# Fitting a nanobody to the surface of YjcQ

A site that mixes hydrocarbon with charge poses a double problem: a binder must cover the nonpolar side chains while giving partners to the polar groups it shields from water. The YjcQ protein of Flavonifractor plautii presented such a site, spread over helices, strands and a loop. All structures and effects described here were predicted by computation, and none was measured.

Target sequence: MEEYLNVYRCFYRVVGQLVARREFLTYQRQTSNSKAYEIAPARSVKELLEEQPLEQAQNMLQVWAAAGLVEAEPEIVVNTTVQGRTVRAIRFQRAAVSLVKDFIY

Starting nanobody: EVQLVESGGGLVEAGGSLRLSCVASGLTSSIKGMAWFRQVPGQEREFVSHIYRSGGLTYYADSVKGRFTISRDNAKNAMYLQMNELKPDDTAVYYCAAYKDLFTTVSLADEYDFWGQGTQVTVSS

Modelled complex:
């Protein structure tokens, strides 16, 4: 019970900060038209997670992936091209980001 | 500091099997994941498979999917690679690698902090 609350609370906090700081880079479609996600720099996600007091913050990406909040295929942290530069990135499920946006507005 | 020691390599005929082991020692609580890479002389290290220290996620290179299975035993700080249906193209030195940064692109060798000395796998035709 407490771990579920911490996972979603952490997700909302991190995604809310990514939105407020305008750190989502681009919209992308992946290998399937049914998949939609928003991309954030892995460095930004790392910095925001390291600000969290949770001892399990280092496992948070896997927990988010298991919950369907971030994409895990072909791997969680991917290299992608944004404006001609390669960036390590994490792909957030667009529906989940939209719910956070609706919550904070 | 972390030390990694591989074992289980050897010579095997095509179609055979081998099981590689990697045991970690030292400051192992800092490890977030471990992987197997392999290298043929004159080529760069090739990603083979990865397992996180916790959770159930595993990853495999396309060339080994369905034939290789990675597993771990956290109590022993060990990682294993079961290699079935071996082909001559699997001939390489196999390296165990580990990293501390959860935000690692796990298929990229340059992102790994610790490496073993390697174990030779030779598959004869």
């Amino acid at each position: 019970m407490e771990e579920y609350l911490n996972v979603y609370r952490c997700f909302y906090r991190v995604v809310g900060q990514l939105v407020a700081r305008r750190e989502f880079l681009t919209y992308q479609r992946q290998t399937s038209n049914s998949k939609a996600y928003e991309i954030a720099p892995a460095r930004s996600v790392k910095e925001l997670l390291e600000e969290q007091p949770l001892e399990q913050a280092q496992n948070m990406l896997q927990v988010w992936a298991a919950a369907g909040l971030v994409e895990a295929e072909p791997e969680i942290v991917v290299n992608t091209t944004v404006q001609g530069r390669t960036v390590r990135a994490i792909r957030f499920q667009r529906a989940a980001v939209s719910l956070v946006k609706d919550f904070i507005y | 500091e972390v030390q990694l020691v591989e074992s289980g390599g050897g010579l095997v005929e095509a179609g055979g099997s081998l099981r590689l082991s990697c045991v970690a020692s030292g400051l192992t609580s800092s490890i977030k994941g471990m992987a197997w890479f392999r290298q043929v002389p004159g080529q760069e290290r090739e990603f083979v498979s990865h397992i996180y220290r916790s959770g159930g996620l595993t990853y495999y290179a396309d060339s080994v999917k369905g034939r290789f299975t990675i597993s771990r035993d956290n109590a022993k700080n060990a990682m294993y690679l079961q290699m079935n249906e071996l082909k001559p193209d699997d001939t390489a030195v196999y390296y165990c690698a580990a990293y501390k940064d959860l935000f690692t692109t796990v298929s990229l060798a340059d992102e790994y902090d610790f490496w073993g000395q390697g174990t030779q796998v030779t598959v004869s035709s």

Residues are numbered sequentially along each chain, not by an antibody scheme. All substitutions were in the binder's recognition loops, CDR1 to CDR3.

## 1. L102F+F103L+V106R

In the binder's CDR3, Leu102 lay against target Gln58 and Leu61, and Val106 against Glu75. Binder Phe103 occupied a pocket formed by target Ala42, Val45, Lys46, Leu61 and Ile90. When introduced together, the substitutions were predicted to impair binding severely. The variant could not be placed reliably, and no single change could be blamed.

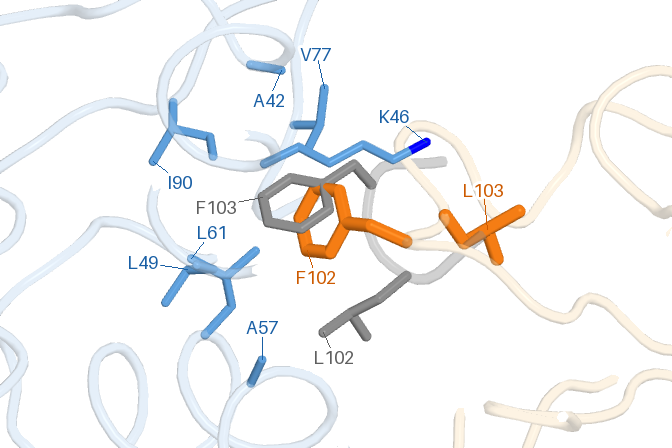
L102F and F103L near target Ala42, Lys46, Leu61 and Ile90, with old side chains gray, new ones orange and target residues blue. Here and below, any dashes link polar atoms that lie close in one sampled model; some don't hold up in repeat predictions, and the text doesn't count them.

## 2. Y52L+Y59E+F103Y

Besides Phe103, this variant altered two CDR2 tyrosines: Tyr52 touched target Gln62 and Ile76, and Tyr59 hydrogen-bonded to the backbone of target Ala72. With these substitutions installed, the binder was predicted to be far inferior to the start. Its position was uncertain, but a hydroxyl in the pocket or an acid near target Glu75 may have been costly.

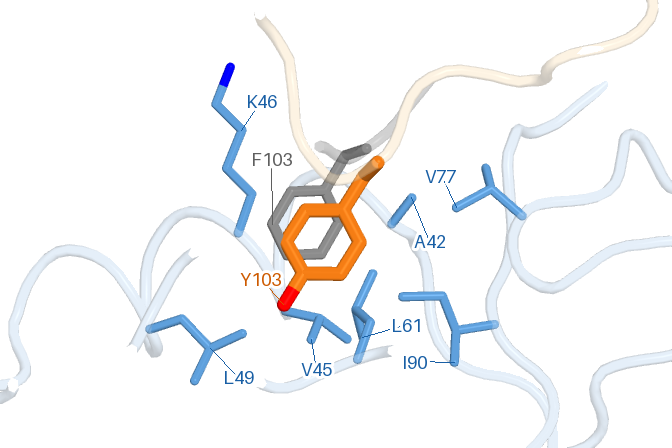
F103Y, overlaid on the earlier pose, among target Val45, Leu61 and Ile90.

## 3. Y52W+V106I

Binder Tyr52 had rested on target Gln62 and Ile76, while Val106 met target Glu75 through packing and a backbone hydrogen bond. The variant's modelled complex held together far less tightly than the starting one. No dependable arrangement emerged, though enlarging both side chains may have caused crowding.

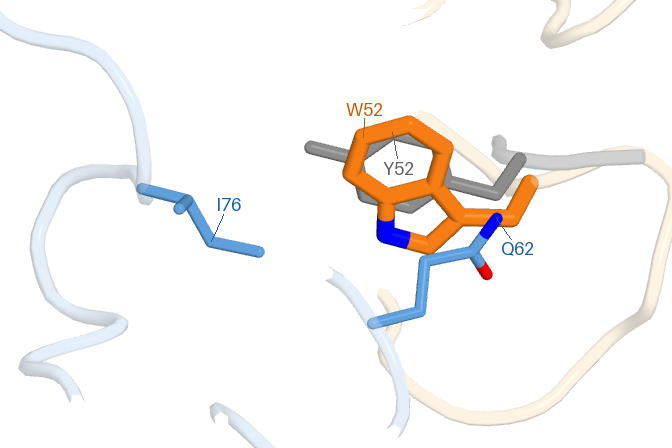
Y52W beside target Gln62 and Ile76.

## 4. S54K+Y59R+F103M

In CDR2, Ser54 had hydrogen-bonded to target Asn59 and Gln62, and Tyr59 to target Ala72, while Phe103 filled the pocket. Introducing these substitutions weakened predicted binding. The new contacts were unresolved, leaving lost aromatic packing and added positive charge as possible causes.

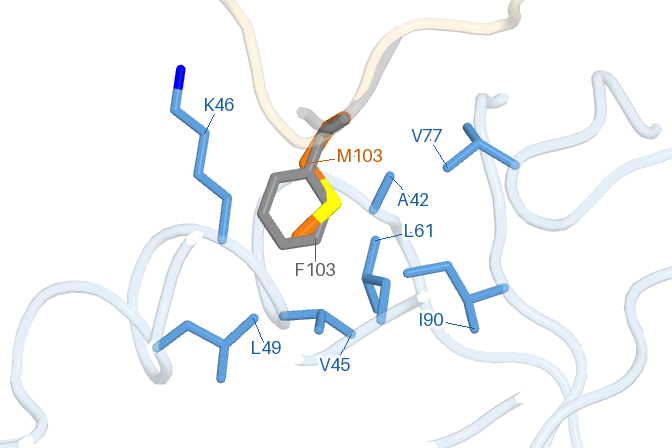
F103M among target Val45, Leu61 and Ile90.

## 5. L57G+L102I

Leu57 in CDR2 had touched target Ile76, and binder Leu102 had met target Gln58 and Leu61. With both replaced, the binder was expected to be inferior to the start. The geometry remained doubtful, but glycine removed a packing side chain, and isoleucine's branching near the backbone may have fitted poorly.

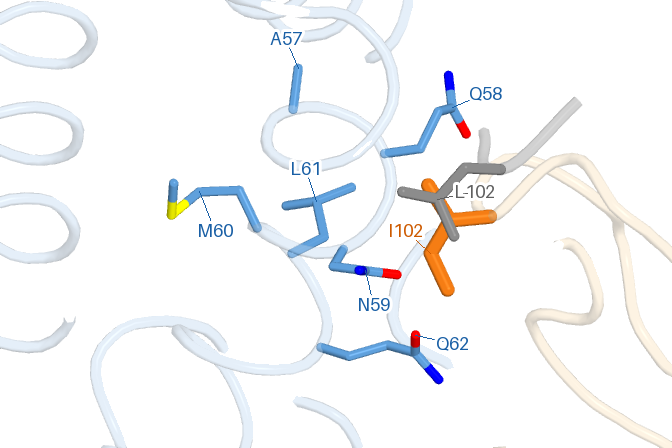
L102I near target Gln58, Leu61 and Gln62.

## 6. T105F

Thr105 in CDR3 only grazed target Glu75, Val77, Val78, Asn79 and Arg88. The T105F complex was computed to be about as tight as the starting one, which remained the best design so far. The ring packed against all of these but Glu75, while binder Leu102 lost contact with target Gln58, perhaps offsetting the gain.

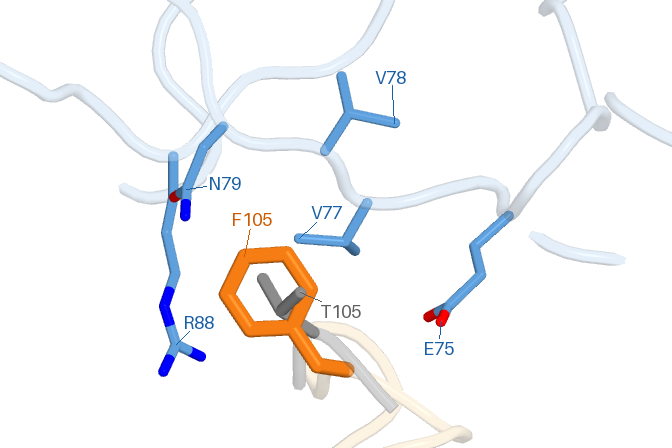
T105F beside target Val77, Val78, Asn79 and Arg88.

## 7. S54H+L57I+T105F

T105F returned with substitutions at Ser54, the partner of target Asn59 and Gln62, and Leu57, the neighbor of target Ile76. When introduced together, they improved predicted binding, and all three were carried forward.

His54 packed against target Asn59 and Gln62, keeping the backbone bond to the latter. Ile57 lay on target Ala65 and Ala66, Phe105 repeated its earlier contacts, and Leu102 exchanged target Gln58 for Gln62. Since T105F alone had been neutral, a closer fit of CDR2 to the target helix plausibly contributed, alone or in concert with the ring.

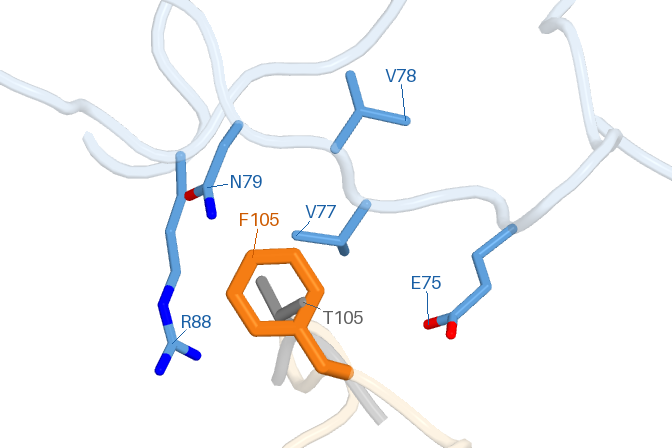
T105F with target Glu75, Val77, Asn79 and Arg88.

## 8. T104V+Y112F

In CDR3, Thr104 brushed target Glu75, Val77 and Arg88, and Tyr112 had no lasting target contact. With the pair installed, the binder was predicted to be superior to variant 7 and became the best design so far. Neither residue gained contacts, so the interface did not explain why losing these hydroxyls helped.

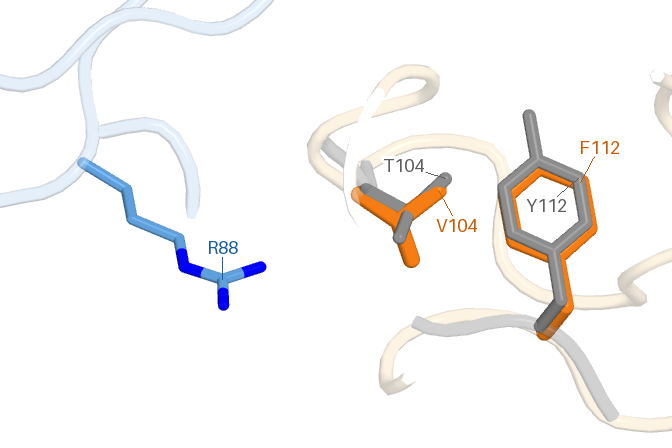
T104V and Y112F with target Arg88.

## 9. G55R+I57L+F103M

In CDR2, Gly55 skimmed target Gln62 and Ala66 and Ile57 covered target Ala65 and Ala66, while Phe103 still held the pocket. The modelled complex was far weaker than that of variant 8. It had no trustworthy geometry, but a bulky arginine near the helix or loss of the pocket ring could have been responsible.

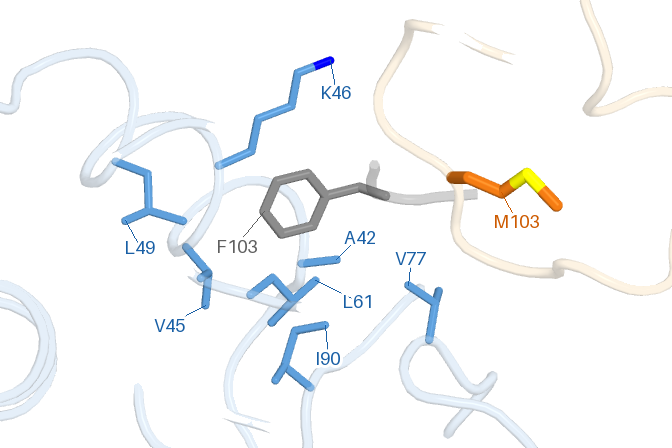
F103M, overlaid on the earlier pose, among target Val45, Leu49 and Leu61.

## 10. Y99H

Tyr99 in CDR3 made no persistent contact with the target. When introduced into variant 8, Y99H improved predicted binding and was retained. His99 formed no steady contact either, and binder His54 lost its backbone bond to target Gln62, so the contacts left the gain unexplained.

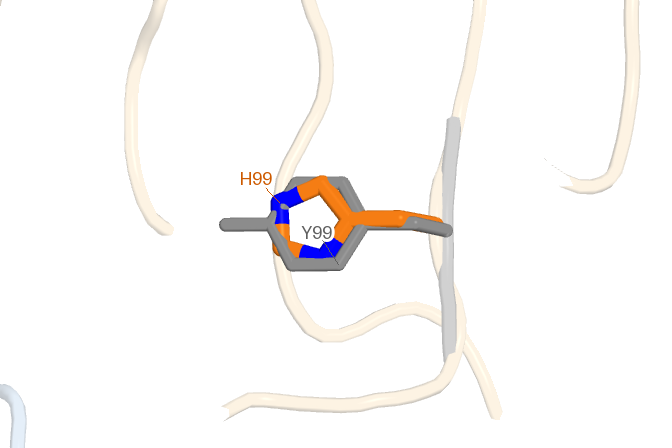
Y99H, with no target residue close enough to be drawn.

## 11. L102H

Binder Leu102 now sat against target Asn59, Leu61 and Gln62. With L102H installed, the binder was expected to be much poorer than variant 10. No reliable placement was found; a polar ring probably suited target Leu61 less well than leucine had.

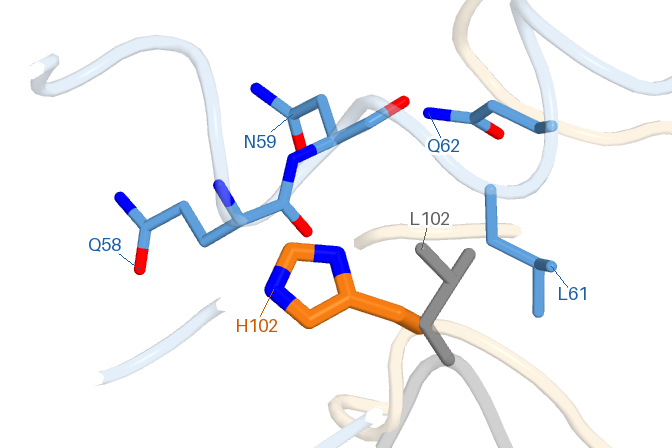
L102H, overlaid on the earlier pose, near target Asn59, Leu61 and Gln62.

## 12. F103V

The pocket contacts of binder Phe103 by now included target Leu49. The F103V complex was computed to be far less tight than that of the best design so far. Its structure was uncertain, but valine was probably too short to fill the pocket.

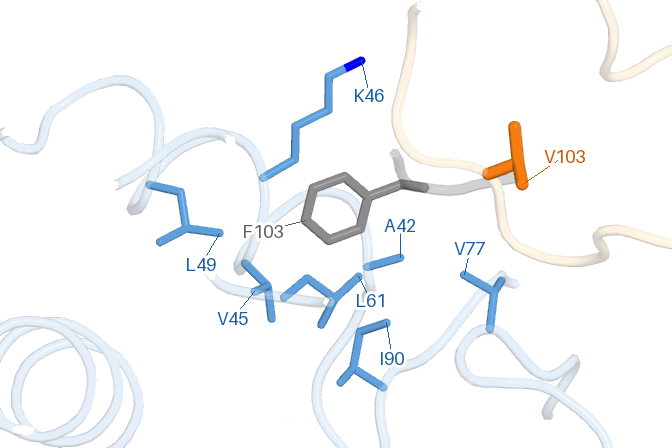
F103V, overlaid on the earlier pose, among target Val45, Leu49 and Ile90.

## 13. K32I+D101N+F105E

Lys32 in CDR1 hydrogen-bonded to target Asn59. In CDR3, Asp101 formed a salt bridge with target Lys46, and Phe105 covered the patch around target Val77. Introducing these substitutions greatly impaired predicted binding. No clear binding mode emerged, and losing the hydrogen bond, the charge pair or the ring could each have mattered.

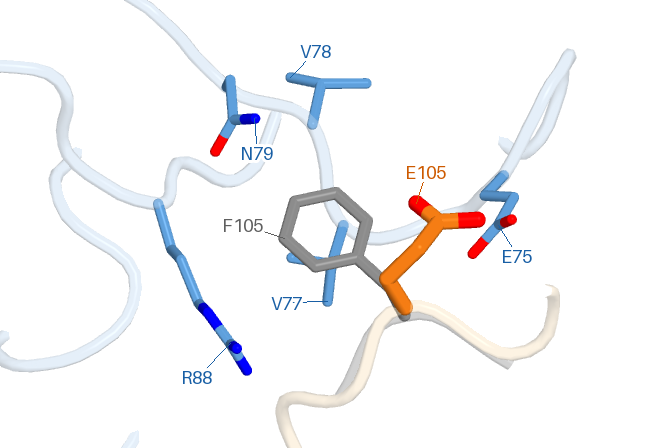
F105E, overlaid on the earlier pose, near target Glu75, Val77 and Arg88.

## 14. F103L

Besides filling the pocket, binder Phe103 hydrogen-bonded through its backbone to target Arg88. With F103L alone installed, the binder was predicted to be far inferior to variant 10.

Leu103 kept that bond and touched target Ala42, Lys46 and Val77, but no longer packed against Val45, Leu49, Leu61 or Ile90. Elsewhere, binder Tyr59 gained packing on target Ala72, while Leu102 and Ser107 each lost an interaction. Hydrophobicity alone seemed insufficient without the ring's reach and shape.

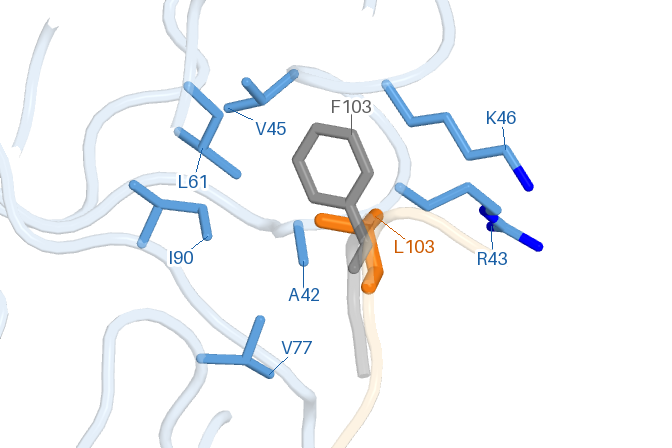
F103L among target Ala42, Lys46, Leu61 and Val77.

## 15. S107N

Ser107 in CDR3 hydrogen-bonded to target Glu75 through both backbone and side chain. The modelled S107N complex was much weaker than that of variant 10. Its contacts could not be assigned, but the longer amide may have been unable to reproduce serine's compact bonding geometry.

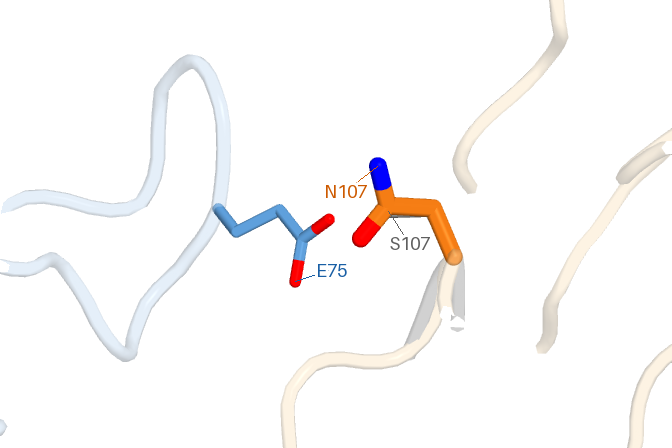
S107N, overlaid on the earlier pose, beside target Glu75.

## 16. Y59T

Binder Tyr59 lay on target Glu75 and hydrogen-bonded to the target backbone at Ala72 and Ile76. When introduced into variant 10, Y59T impaired predicted binding. Thr59 only brushed target Pro74 and Glu75, binder Ser107 lost its backbone bond to Glu75, and Leu102 left target Asn59. Threonine was apparently too short to secure the target loop.

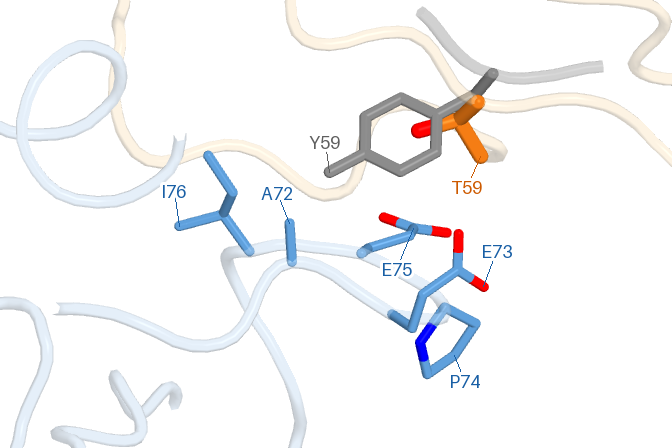
Y59T beside the target loop from Ala72 to Ile76.

## 17. Y59Q+D101N+F105G

Binder Tyr59, Asp101 and Phe105 engaged the target's loop, Lys46 and Val77 patch, respectively. With all three replaced, the binder was expected to be far inferior to variant 10. It could not be positioned with confidence, perhaps because separate parts of the interface were weakened at once.

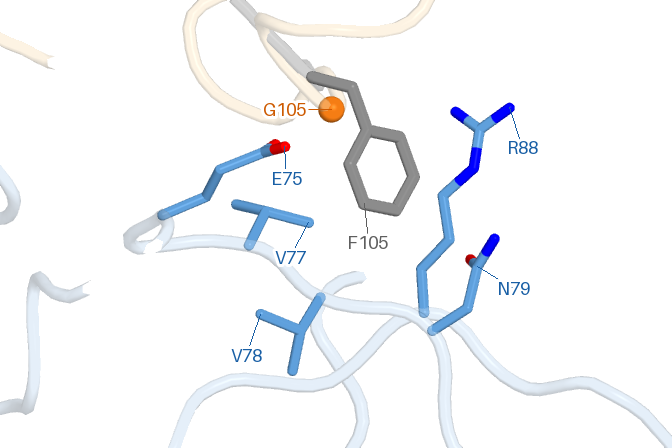
F105G near target Val77, Val78, Asn79 and Arg88.

## The resulting design

The best design overall was variant 10: EVQLVESGGGLVEAGGSLRLSCVASGLTSSIKGMAWFRQVPGQEREFVSHIYRHGGITYYADSVKGRFTISRDNAKNAMYLQMNELKPDDTAVYYCAAHKDLFVFVSLADEFDFWGQGTQVTVSS

It carried S54H+L57I+Y99H+T104V+T105F+Y112F and was predicted to bind far better than the start, although its modelled interface was only moderately certain.

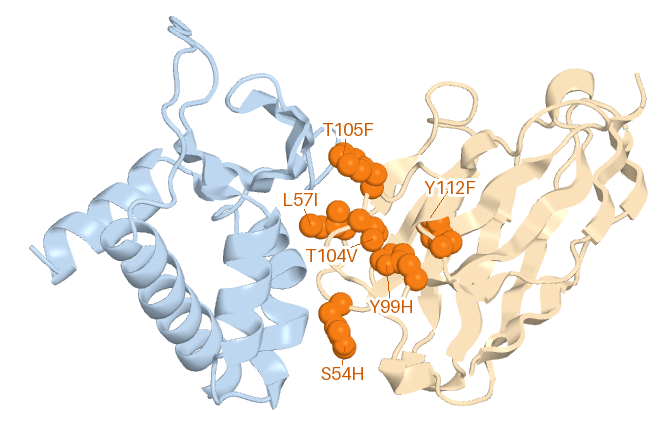
The final complex, with the target pale blue, the binder pale orange and side chains that differ from the start as orange spheres.

## What the predictions favored

The predictions favored a nonpolar center in CDR3, with Phe103 filling the pocket and Leu102 against target Leu61. Around it, the preferred binder kept specific polar partners: Tyr59 reaching the target loop's backbone, a small Ser107 bonding to target Glu75, and Asp101 and Glu111 pairing with target Lys46 and Arg88. Neither salt bridge was tested alone.

Binder His54, Ile57 and Phe105 were favored as a group that extended the packing. Val104 with Phe112, and His99 separately, helped without evident new contacts.

The clearest changes to avoid were smaller aliphatic residues at binder position 103, histidine at 102, asparagine at 107 and threonine at 59. Enlarging Tyr52 and Val106 together was also disfavored, and every variant that gave up Phe103 was predicted to bind more weakly.